Antibody Fv designs against a Robertkochia DUF2007 domain-containing protein

The starting design is an antibody Fv that sits against a helical face of a DUF2007 domain-containing protein from Robertkochia. All structures and binding effects described here are computed, and none has been measured.

Target sequence: MSEASYEHLFTGSEVKVILLKEHLKKFDIIPVTRNESESGRVAGFAPAVFNQIQVFVHKDELEKSRAVLENLQHELDNLPQE

Starting design: VH: QVQLKQSDAELVKPGASVKISCKASGYTFKYRQIHWVKQKPEQGLDWIGYIWAGAGLIKYNEKFKDKVTLTADKSSSTASMHLNSLTSEDSAVYFCKRDGIKKDYWGQGTTLTVSS VL: DILMTQSHKFMSTSVGDRVSITCKASQDIQNRLAWYQQKPGRSPKVLIYSATSRATGVPDRFTGSGSGTDFTLTISNVQSEDLTDYFCQQRFSLPFTFGVGTKLELK

The two are predicted to dock like this:
């Protein structure tokens, strides 16, 4: 996959990303995810409790994916913050 | 440009059923929810529910779940609301709307009058 | 259900004045509050979303403020076309709920 073809859609907790991916899948949108906290890990001191996951979609699917994300706002707001 | 065109006003008798339609254009219908709102004079607005055609999801406000059925036809980009067992309390203007954070789009409203 | 309370059903003002319309939520809704304007016989039009952000095409004399439970719509330099109905909506949890509205009238 070319990184130039993918755009950032969302960053959030694992629970929020799972909800988002499940809805995107209903529209045949398969995102790419990265664990953001991997870049901040320090040997012996890594904060295991705070992990953020980045969600990327192909640029051709960005507008569709934003529509899905916007319609999920209230569900995302009511999920646990962890 | 996004537009929602609703069906014409209805005058119906108590006990009847009615279907109010909302035809969407200017965007890809299945990716966004269509919400329905009831407005009675002097009583404000009630959220009825939404249909999310591409996700296969429908949500109802509990107070309307036995009164209302929401459907959508993706091939015609049309959402519809069916109201059953009509009474004078159902007389209102009904709106469909496409949600958006920065701007939402509303149909023109459909006036339903239930009169004996 | 989250109750949205607008304490004044009617408010009187004059063209050129500054007026503030309030909305209180029965629980914390973060910033998930929208303000609507509705003219007689017309569909509602969103003015403010996310409590403080102005919707597309809305004049800058309309300002939203607040978070949590207490929210305010402020209209500076009131114009004659602003003398109409305003109501809030929470978009935090289903069922989405509206305030009963405030009618802004000429003094």
């Amino acid at each position: 996959m070319s990184e130039a073809s993918y755009e950032h859609l969302f960053t959030g907790s694992e629970v929020k990303v799972i909800l988002l991916k499940e809805h995107l899948k209903k529209f045949d949108i398969i995102p790419v995810t990265r664990n953001e906290s991997e870049s901040g890990r320090v040997a012996g001191f890594a904060p295991a409790v705070f992990n953020q996951i980045q969600v990327f979609v192909h640029k051709d699917e960005l507008e569709k994916s934003r529509a899905v994300l916007e319609n999920l706002q209230h569900e995302l707001d009511n999920l646990p913050q962890e | 440009q996004v537009q929602l065109k609703q069906s014409d006003a209805e005058l119906v008798k108590p006990g009847a059923s009615v279907k109010i339609s909302c035809k969407a254009s200017g965007y890809t219908f299945k990716y966004r929810q269509i919400h329905w709102v009831k407005q009675k004079p002097e009583q404000g607005l009630d959220w009825i529910g939404y249909i999310w055609a591409g996700a296969g999801l429908i949500k109802y406000n509990e107070k309307f779940k036995d009164k209302v059925t929401l459907t959508a036809d993706k091939s015609s980009s049309t959402a519809s609301m069916h109201l059953n067992s009509l009474t004078s309390e159902d007389s209102a203007v009904y709106f469909c709307k496409r949600d958006g954070i920065k701007k939402d789009y509303w149909g023109q409203g459909t006036t339903l009058t239930v009169s004996s | 259900d989250i109750l949205m309370t607008q304490s004044h059903k009617f408010m009187s003002t004059s063209v050129g004045d500054r007026v503030s319309i309030t909305c209180k939520a029965s629980q914390d809704i973060q910033n998930r509050l929208a303000w609507y304007q509705q003219k007689p016989g017309r569909s509602p039009k969103v003015l403010i979303y996310s409590a403080t952000s102005r919707a597309t095409g809305v004049p800058d004399r309309f300002t939203g403020s607040g978070s949590g439970t207490d929210f305010t719509l402020t209209i500076s330099n009131v114009q004659s076309e602003d003398l109409t109905d305003y109501f809030c909506q929470q978009r935090f949890s289903l069922p989405f709920t509206f305030g009963v509205g405030t009618k802004l009238e000429l003094k």

Binder residues carry the prefix H: for the heavy chain or L: for the light chain, and residues without a prefix belong to the target. Numbering is sequential along each chain and follows no antibody scheme.

In the starting model, H:Trp52 of CDR-H2 lies across His23, Phe27, Val68, Asn71 and Leu72, with H:Ala55 also against Phe27. In CDR-H1, H:Tyr31 rests on Phe27 and Lys64, H:Arg32 covers Ala67 and forms a salt bridge with Glu70, and H:Gln33 makes a backbone hydrogen bond to Asn71. H:Ile101 of CDR-H3 leans on Glu70.

The light chain holds the later turns of the same helix. L:Arg32 lies along Gln73 and Asp77 and pairs with the aspartate's charge. L:Phe92 covers Asp77 and Asn78, making a backbone hydrogen bond to the latter, while L:Leu94 and L:Phe96 meet His74.

Each design is made from, and compared with, the parent sequence, meaning the best one up to that point.

Design 1. H:Arg32Pro seems to diminish predicted affinity sharply. The CDR-H1 arginine covers Ala67 and pairs with Glu70 in the parent, whereas the variant cannot be placed reliably on the target. Proline removes the charge and also restricts the backbone, which may disturb the neighbouring contacts of H:Tyr31 and H:Gln33. The starting sequence remains the parent.

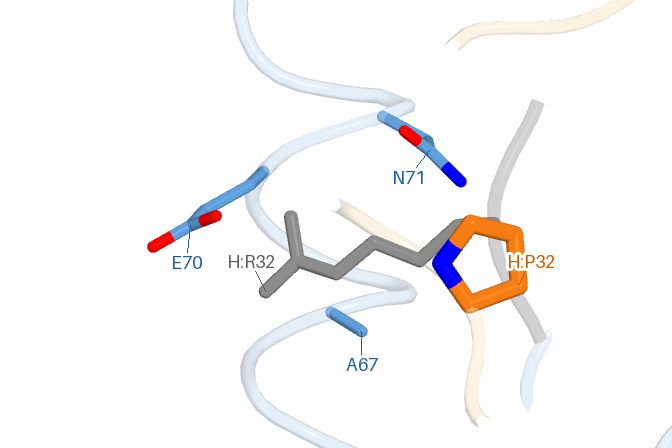
H:Arg32Pro near Ala67, Glu70 and Asn71, with the old side chain in gray, the new one in orange and target residues in blue. These views use one predicted model apiece and draw its polar contacts as dashes; only those that persist from model to model count as bonds in the text.

Design 2. Introduced into the binder, H:Tyr50Glu/L:Leu94Phe gives a predicted affinity that is severely compromised. In the parent, H:Tyr50 of CDR-H2 grazes Glu75 and L:Leu94 of CDR-L3 rests against His74. No dependable binding mode emerges for the variant. A glutamate near Glu75 could be repelled, and a rigid phenyl ring could crowd His74, but the two effects are not separated. Neither substitution is kept.

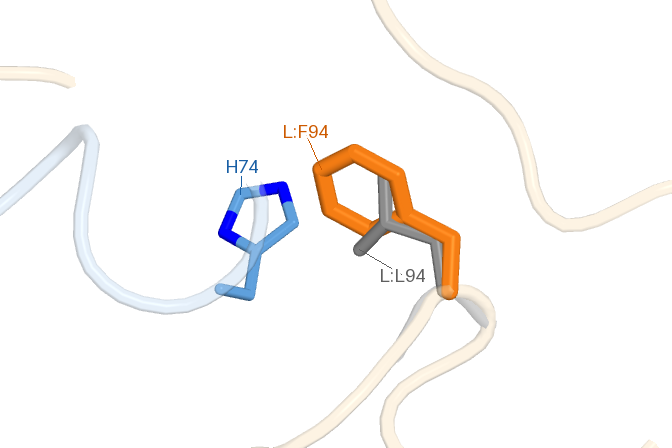
L:Leu94Phe beside His74, with the variant laid onto the earlier design's pose.

Design 3. Judged against the parent sequence, L:Gln30Arg/L:Ser53Asn confers improved binding in the prediction. The CDR-L1 glutamine only brushes Asp77. Arginine, longer and positively charged, forms a salt bridge with that aspartate and a hydrogen bond to its backbone, joining L:Arg32 at the same acidic spot. L:53, in CDR-L2, has no lasting contact with the target as either residue. The arginine is therefore the likelier contributor, though it is not tested alone. Both substitutions enter the parent sequence.

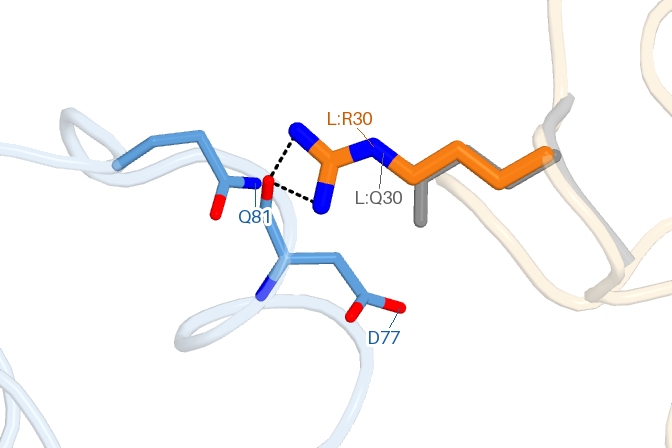
L:Gln30Arg with target residues Asp77 and Gln81.

Design 4. H:Tyr31Leu/H:Tyr50Gln/L:Arg32Gly/L:Leu94Val seems to lower modelled affinity a great deal. H:Leu31 keeps the contacts with Phe27 and Lys64 and adds a backbone hydrogen bond to Asn71, but the other three new residues fall out of contact. Glycine gives up the hold of L:Arg32 on Gln73 and Asp77, the shorter valine no longer reaches His74, and glutamine loses the light touch of H:Tyr50 on His74 and Glu75. L:Arg30 and L:Phe92 also let go of Asp77. A new salt bridge from H:Lys59 to Glu75 apparently cannot offset this broad loosening of the light chain, and the set is dropped.

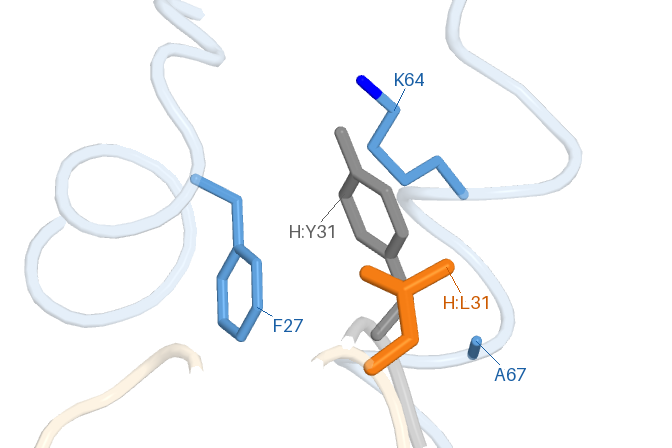
H:Tyr31Leu among Phe27, Lys64 and Ala67.

Design 5. With H:Tyr50Arg/L:Arg30Asp/L:Arg32Tyr/L:Leu94Trp introduced, the expected affinity is badly compromised. The model finds no trustworthy placement, so only the old contacts can be read. Both arginines that pair with Asp77 are gone, and one becomes an aspartate that would probably repel it. Near His74, a bulky tryptophan replaces leucine and an arginine replaces tyrosine. Any of these changes could contribute, and none is carried forward.

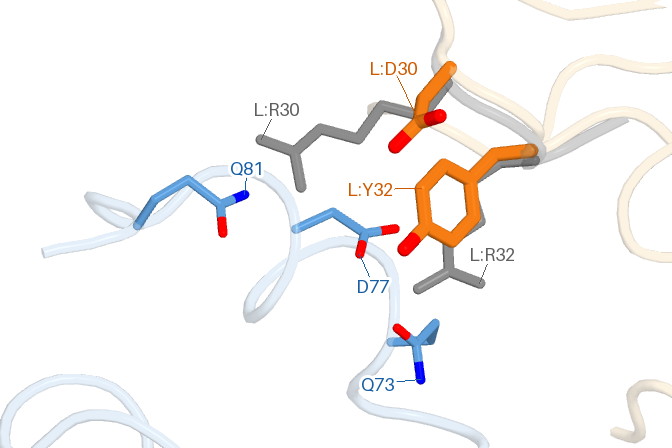
L:Arg32Tyr and L:Arg30Asp near Gln73, Asp77 and Gln81, with the variant laid onto the earlier design's pose.

Design 6. Against the parent sequence, L:Arg91Leu confers greatly diminished predicted binding. This CDR-L3 position has only a glancing contact with His74, as arginine or as leucine. The one other change is that L:Arg32 no longer lies closely against Asp77. The contacts do not account for so large a drop, although the arginine may help organize the surrounding loops in this sequence. L:Arg91 stays.

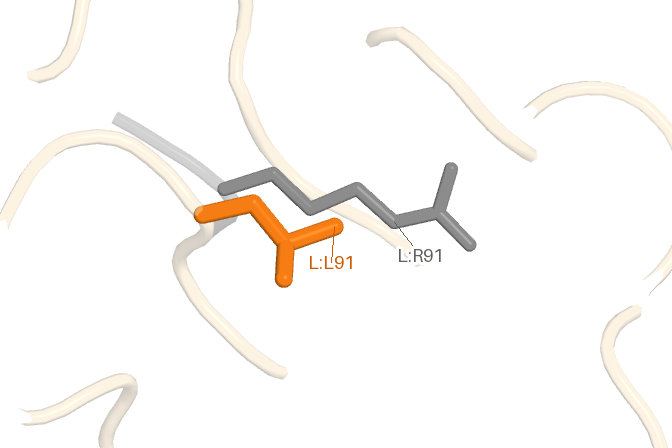
L:Arg91Leu, with no target residue close enough to be drawn.

Design 7. H:Gly100Ser seems to leave computed affinity intact. The CDR-H3 glycine is at the edge of contact with Glu70, and the serine hydroxyl reaches it with a hydrogen bond. H:Asp99 gains a backbone hydrogen bond to Asn71, while L:Arg32 loses its close fit against Asp77. Hydrogen bonds on a protein surface often bring little net gain because they replace bonds to water, which may be the case here. The parent keeps its glycine.

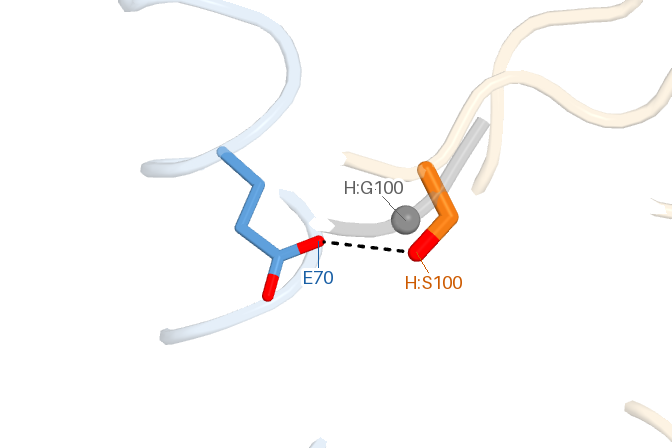
H:Gly100Ser next to Glu70.

Design 8. Introduced into the binder, H:Arg32Tyr gives a predicted affinity that is compromised. The ring still covers Ala67, but a neutral side chain cannot maintain the salt bridge with Glu70. L:Phe92 also slips away from Asn78. The decline is smaller than with proline, suggesting that tyrosine preserves the loop shape and packing while giving up a useful charge pair. The parent is unchanged.

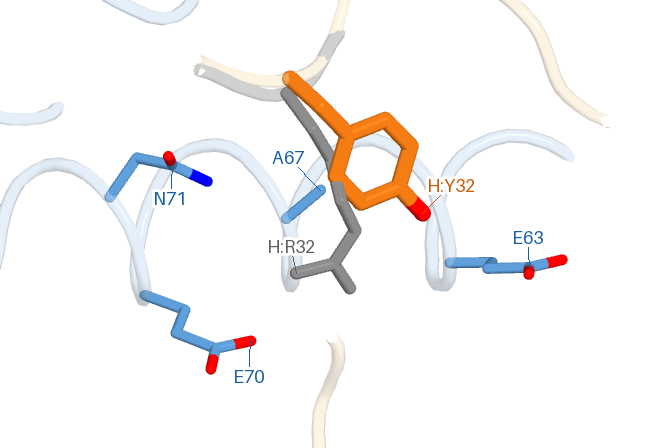
H:Arg32Tyr with Glu63, Ala67, Glu70 and Asn71.

Design 9. Judged against the parent sequence, H:Arg32Leu/H:Gly54Phe/H:Asp99Glu/L:Ser93Met confers much weaker modelled binding. The variant has no well-defined position on the target. Leucine cannot pair with Glu70, and the other substitutions enlarge residues that only skim the surface: H:Gly54 by Lys26 and Phe27, H:Asp99 by Asn71, and L:Ser93 by His74 and Asn78. A lost charge pair combined with crowding is a plausible cause, but no single substitution can be blamed. All four are discarded.

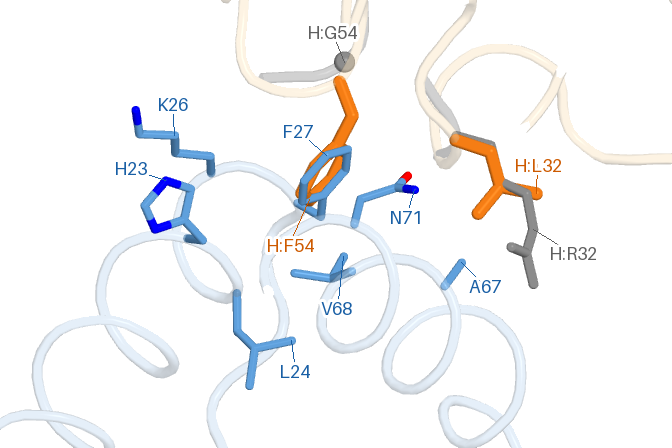
H:Gly54Phe and H:Arg32Leu near His23, Lys26, Phe27, Ala67, Val68 and Asn71, with the variant laid onto the earlier design's pose.

Design 10. H:Asp99His seems to enhance predicted affinity. The CDR-H3 aspartate hardly reaches Asn71, whereas the histidine ring sits against it. Nearby, H:Ile101 extends its contact to Gln73, and L:Arg32 eases off Asp77 while keeping its salt bridge. A flat, polar ring suits an asparagine amide, and removing a negative charge may also help next to a helix bearing Glu70, Glu75 and Asp77. As the only substitution, H:Asp99His can be credited with the gain, and it joins the parent sequence.

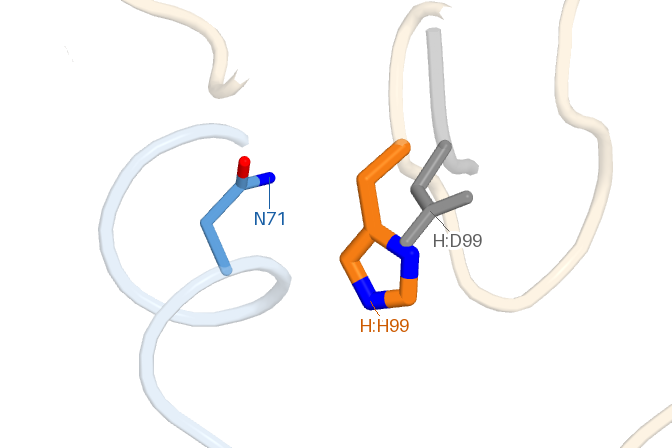
H:Asp99His beside Asn71.

Design 11. Placed in the binder, H:Gly54Leu gives a computed affinity that is heavily compromised. Glycine passes lightly by Lys26 and Phe27, and leucine makes a fuller hydrophobic contact with Phe27, so the contacts alone do not explain the loss. This part of CDR-H2 may need a backbone conformation that glycine adopts easily, or it may have to approach the target more closely than a large side chain allows. Glycine is retained.

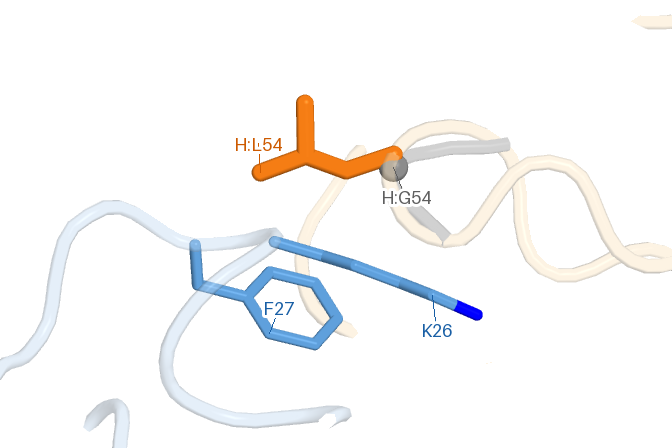
H:Gly54Leu facing Lys26 and Phe27.

Design 12. Relative to the parent sequence, L:Phe92Tyr/L:Leu94Lys confers diminished binding in the model. Tyrosine keeps the contact with Asp77 and the backbone hydrogen bond to Asn78, but no longer lies against Asn78. Lysine stays in contact with His74, hydrogen-bonds to it and forms a salt bridge with Glu75. These new bonds might be expected to help, yet shedding water from a charged, flexible side chain could cost more than they return. The share of each substitution is unknown, and neither is adopted.

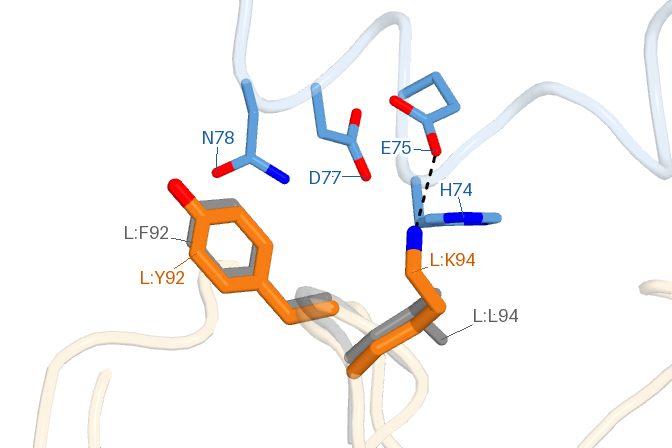
L:Phe92Tyr and L:Leu94Lys along His74, Glu75, Asp77 and Asn78.

Design 13. H:Gly54Trp seems to diminish predicted affinity steeply. Where glycine only skirts Lys26 and Phe27, the indole reaches Phe27 and Val68. However, H:Tyr31 loses Phe27 and H:His99 loses Asn71, as though the ring wedges the heavy chain out of position. Together with the leucine and phenylalanine variants, this suggests that H:54 tolerates bulk poorly, even beside a hydrophobic patch. The parent again keeps glycine.

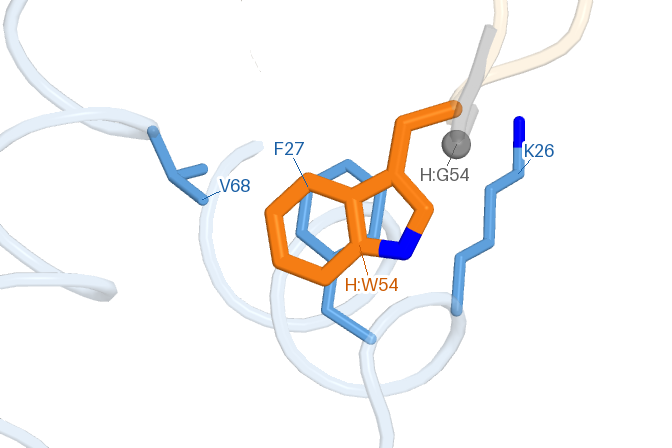
H:Gly54Trp against Lys26, Phe27 and Val68.

Design 14. Introduced together, H:Thr28Asp/H:Arg32Tyr/H:Leu57Thr/L:Asn31Asp give a predicted affinity that is improved. H:Tyr32 covers Ala67 and forfeits the Glu70 salt bridge, as in design 8. H:28 and L:31 stay clear of the target before and after, and H:Thr57 brushes only Lys26 where leucine also brushed His23. The gains appear at unchanged residues: H:Lys30 now lies against Phe27, and H:Tyr50 both rests on His74 and hydrogen-bonds to it. The loops may be settling into a better fit. Since H:Arg32Tyr was unfavorable alone, its effect probably depends on its companions or on H:His99, or is outweighed by the rest of the set. All four pass into the parent sequence.

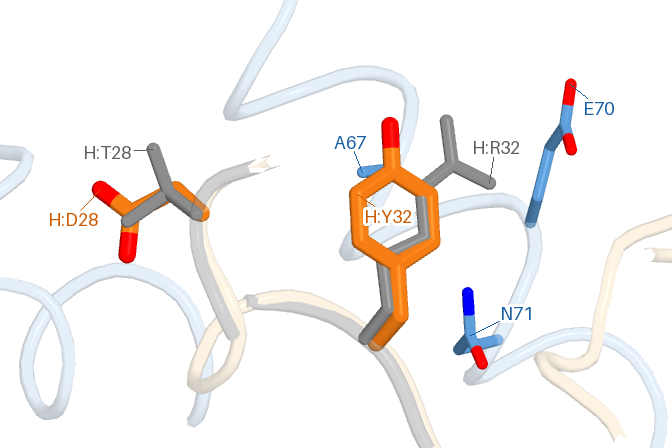
H:Arg32Tyr and H:Thr28Asp, shown with Ala67, Glu70 and Asn71.

Design 15. Judged against the parent sequence, H:Tyr31Val confers essentially no change in predicted binding. Valine meets Phe27 and Lys64 as tyrosine does, although H:Lys30 loses its contact with Phe27. A small hydrophobic side chain appears sufficient against the phenyl ring and the aliphatic part of the lysine. With nothing gained, tyrosine stays.

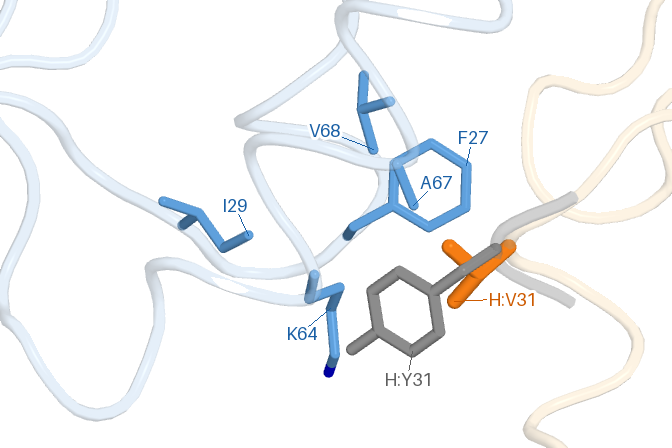
H:Tyr31Val among Phe27, Ile29, Lys64, Ala67 and Val68.

Design 16. H:Tyr31Ser/H:Trp52Leu/H:Ala55Asp/L:Phe92Tyr seems to cut modelled affinity drastically. Leucine retains only Phe27 from the broad patch that tryptophan covers, and serine exchanges the contacts with Phe27 and Lys64 for a backbone hydrogen bond to Asn71. H:Asp55 lies against Lys26 and pairs with its charge, but gives up alanine's contact with Phe27 and backbone bond to Lys26. L:Tyr92 behaves much like phenylalanine and also touches Asn78. Elsewhere, H:Lys30 leaves Phe27 and approaches the like-charged Lys64, while H:Gln33 loses its backbone bond to Asn71 and H:Tyr50 its hydrogen bond to His74. Uncovering the hydrophobic patch is the likeliest cause, although no substitution is isolated. The set is rejected.

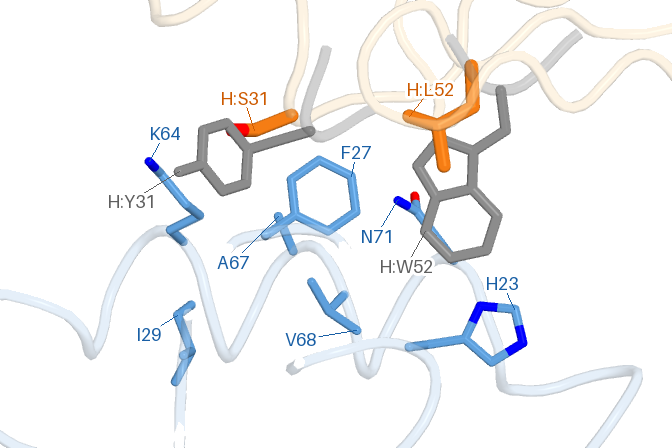
H:Tyr31Ser and H:Trp52Leu near His23, Phe27, Lys64, Val68 and Asn71.

Design 17. Introduced into the binder, H:Lys103Ile/L:Arg30Gln/L:Ala51Gly/L:Arg91Leu gives a predicted affinity that is roughly conserved. H:103 and L:51 are away from the target with either residue. The return to glutamine at L:30 removes a salt bridge to Asp77, and L:Leu91 grazes His74 where arginine grazed Gln73 as well. The contacts do not explain why this is tolerated, given designs 3 and 6. The value of both arginines apparently depends on the surrounding sequence. The parent is kept as it is.

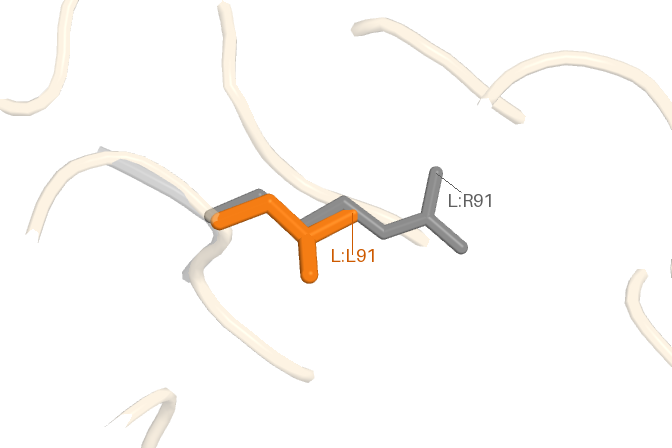
L:Arg91Leu, shown without target residues because none is near enough.

Design 18. Compared with the parent sequence, H:Lys102Gln/L:Arg32Lys confers little or no change in expected binding. H:102 is only marginally in contact with Glu70 as lysine or glutamine. L:Lys32 preserves the salt bridge with Asp77 but loses arginine's contact with Gln73, and H:Tyr50 drops its hydrogen bond to His74. This suggests that positive charge matters more at L:32 than the exact shape of the side chain. Neither substitution is carried forward.

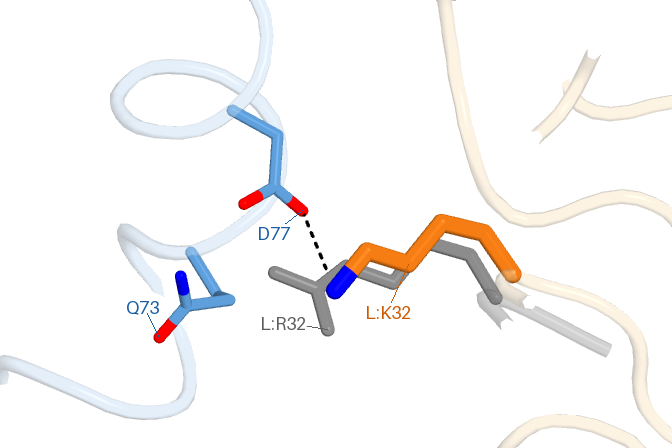
L:Arg32Lys beside Gln73 and Asp77.

The best sequence overall is design 14, which carries H:Thr28Asp/H:Arg32Tyr/H:Leu57Thr/H:Asp99His/L:Gln30Arg/L:Asn31Asp/L:Ser53Asn relative to the start. It is predicted to bind far better than the starting design, and its interface is modelled with confidence.

Final design: VH: QVQLKQSDAELVKPGASVKISCKASGYDFKYYQIHWVKQKPEQGLDWIGYIWAGAGTIKYNEKFKDKVTLTADKSSSTASMHLNSLTSEDSAVYFCKRHGIKKDYWGQGTTLTVSS VL: DILMTQSHKFMSTSVGDRVSITCKASQDIRDRLAWYQQKPGRSPKVLIYSATNRATGVPDRFTGSGSGTDFTLTISNVQSEDLTDYFCQQRFSLPFTFGVGTKLELK

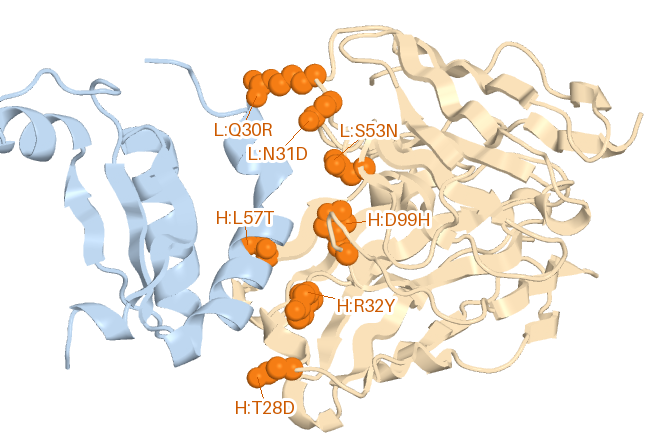
The whole final complex, with the target in pale blue, the binder in pale orange and the side chains that differ from the start as orange spheres.

Against this target, the predictions favor broad hydrophobic cover around Phe27, Val68 and Leu72. A large aromatic residue, H:Trp52, carries this part of the interface, supported by H:Ala55, H:Lys30 and a hydrophobic residue at H:31, where tyrosine and valine serve about equally. H:54 is best left as glycine. Along the middle of the main helix, they favor H:Gln33 and histidine at H:99 against Asn71, and H:Ile101 against Glu70 and Gln73. H:32 should cover Ala67, with arginine preferred to tyrosine in the direct comparison and tyrosine workable in the final combination.

Further along, the predictions favor enclosing His74 with H:Tyr50, L:Leu94 and L:Phe96, and covering Asp77 with L:Phe92. Every design that changes H:50 or L:94 fares worse, though always with other substitutions present. Asp77 is best met by a positive charge, either arginine or lysine, at L:32. A second arginine at L:30 may help but is not always needed.

The predictions argue against proline at H:32, bulky residues at H:54, and sets of substitutions that uncover the Phe27 patch or leave Asp77 without a positive partner. Replacing L:Arg91 is risky despite its slight contact. An extra hydrogen bond or salt bridge does not by itself predict tighter binding, particularly when existing packing is lost to make it.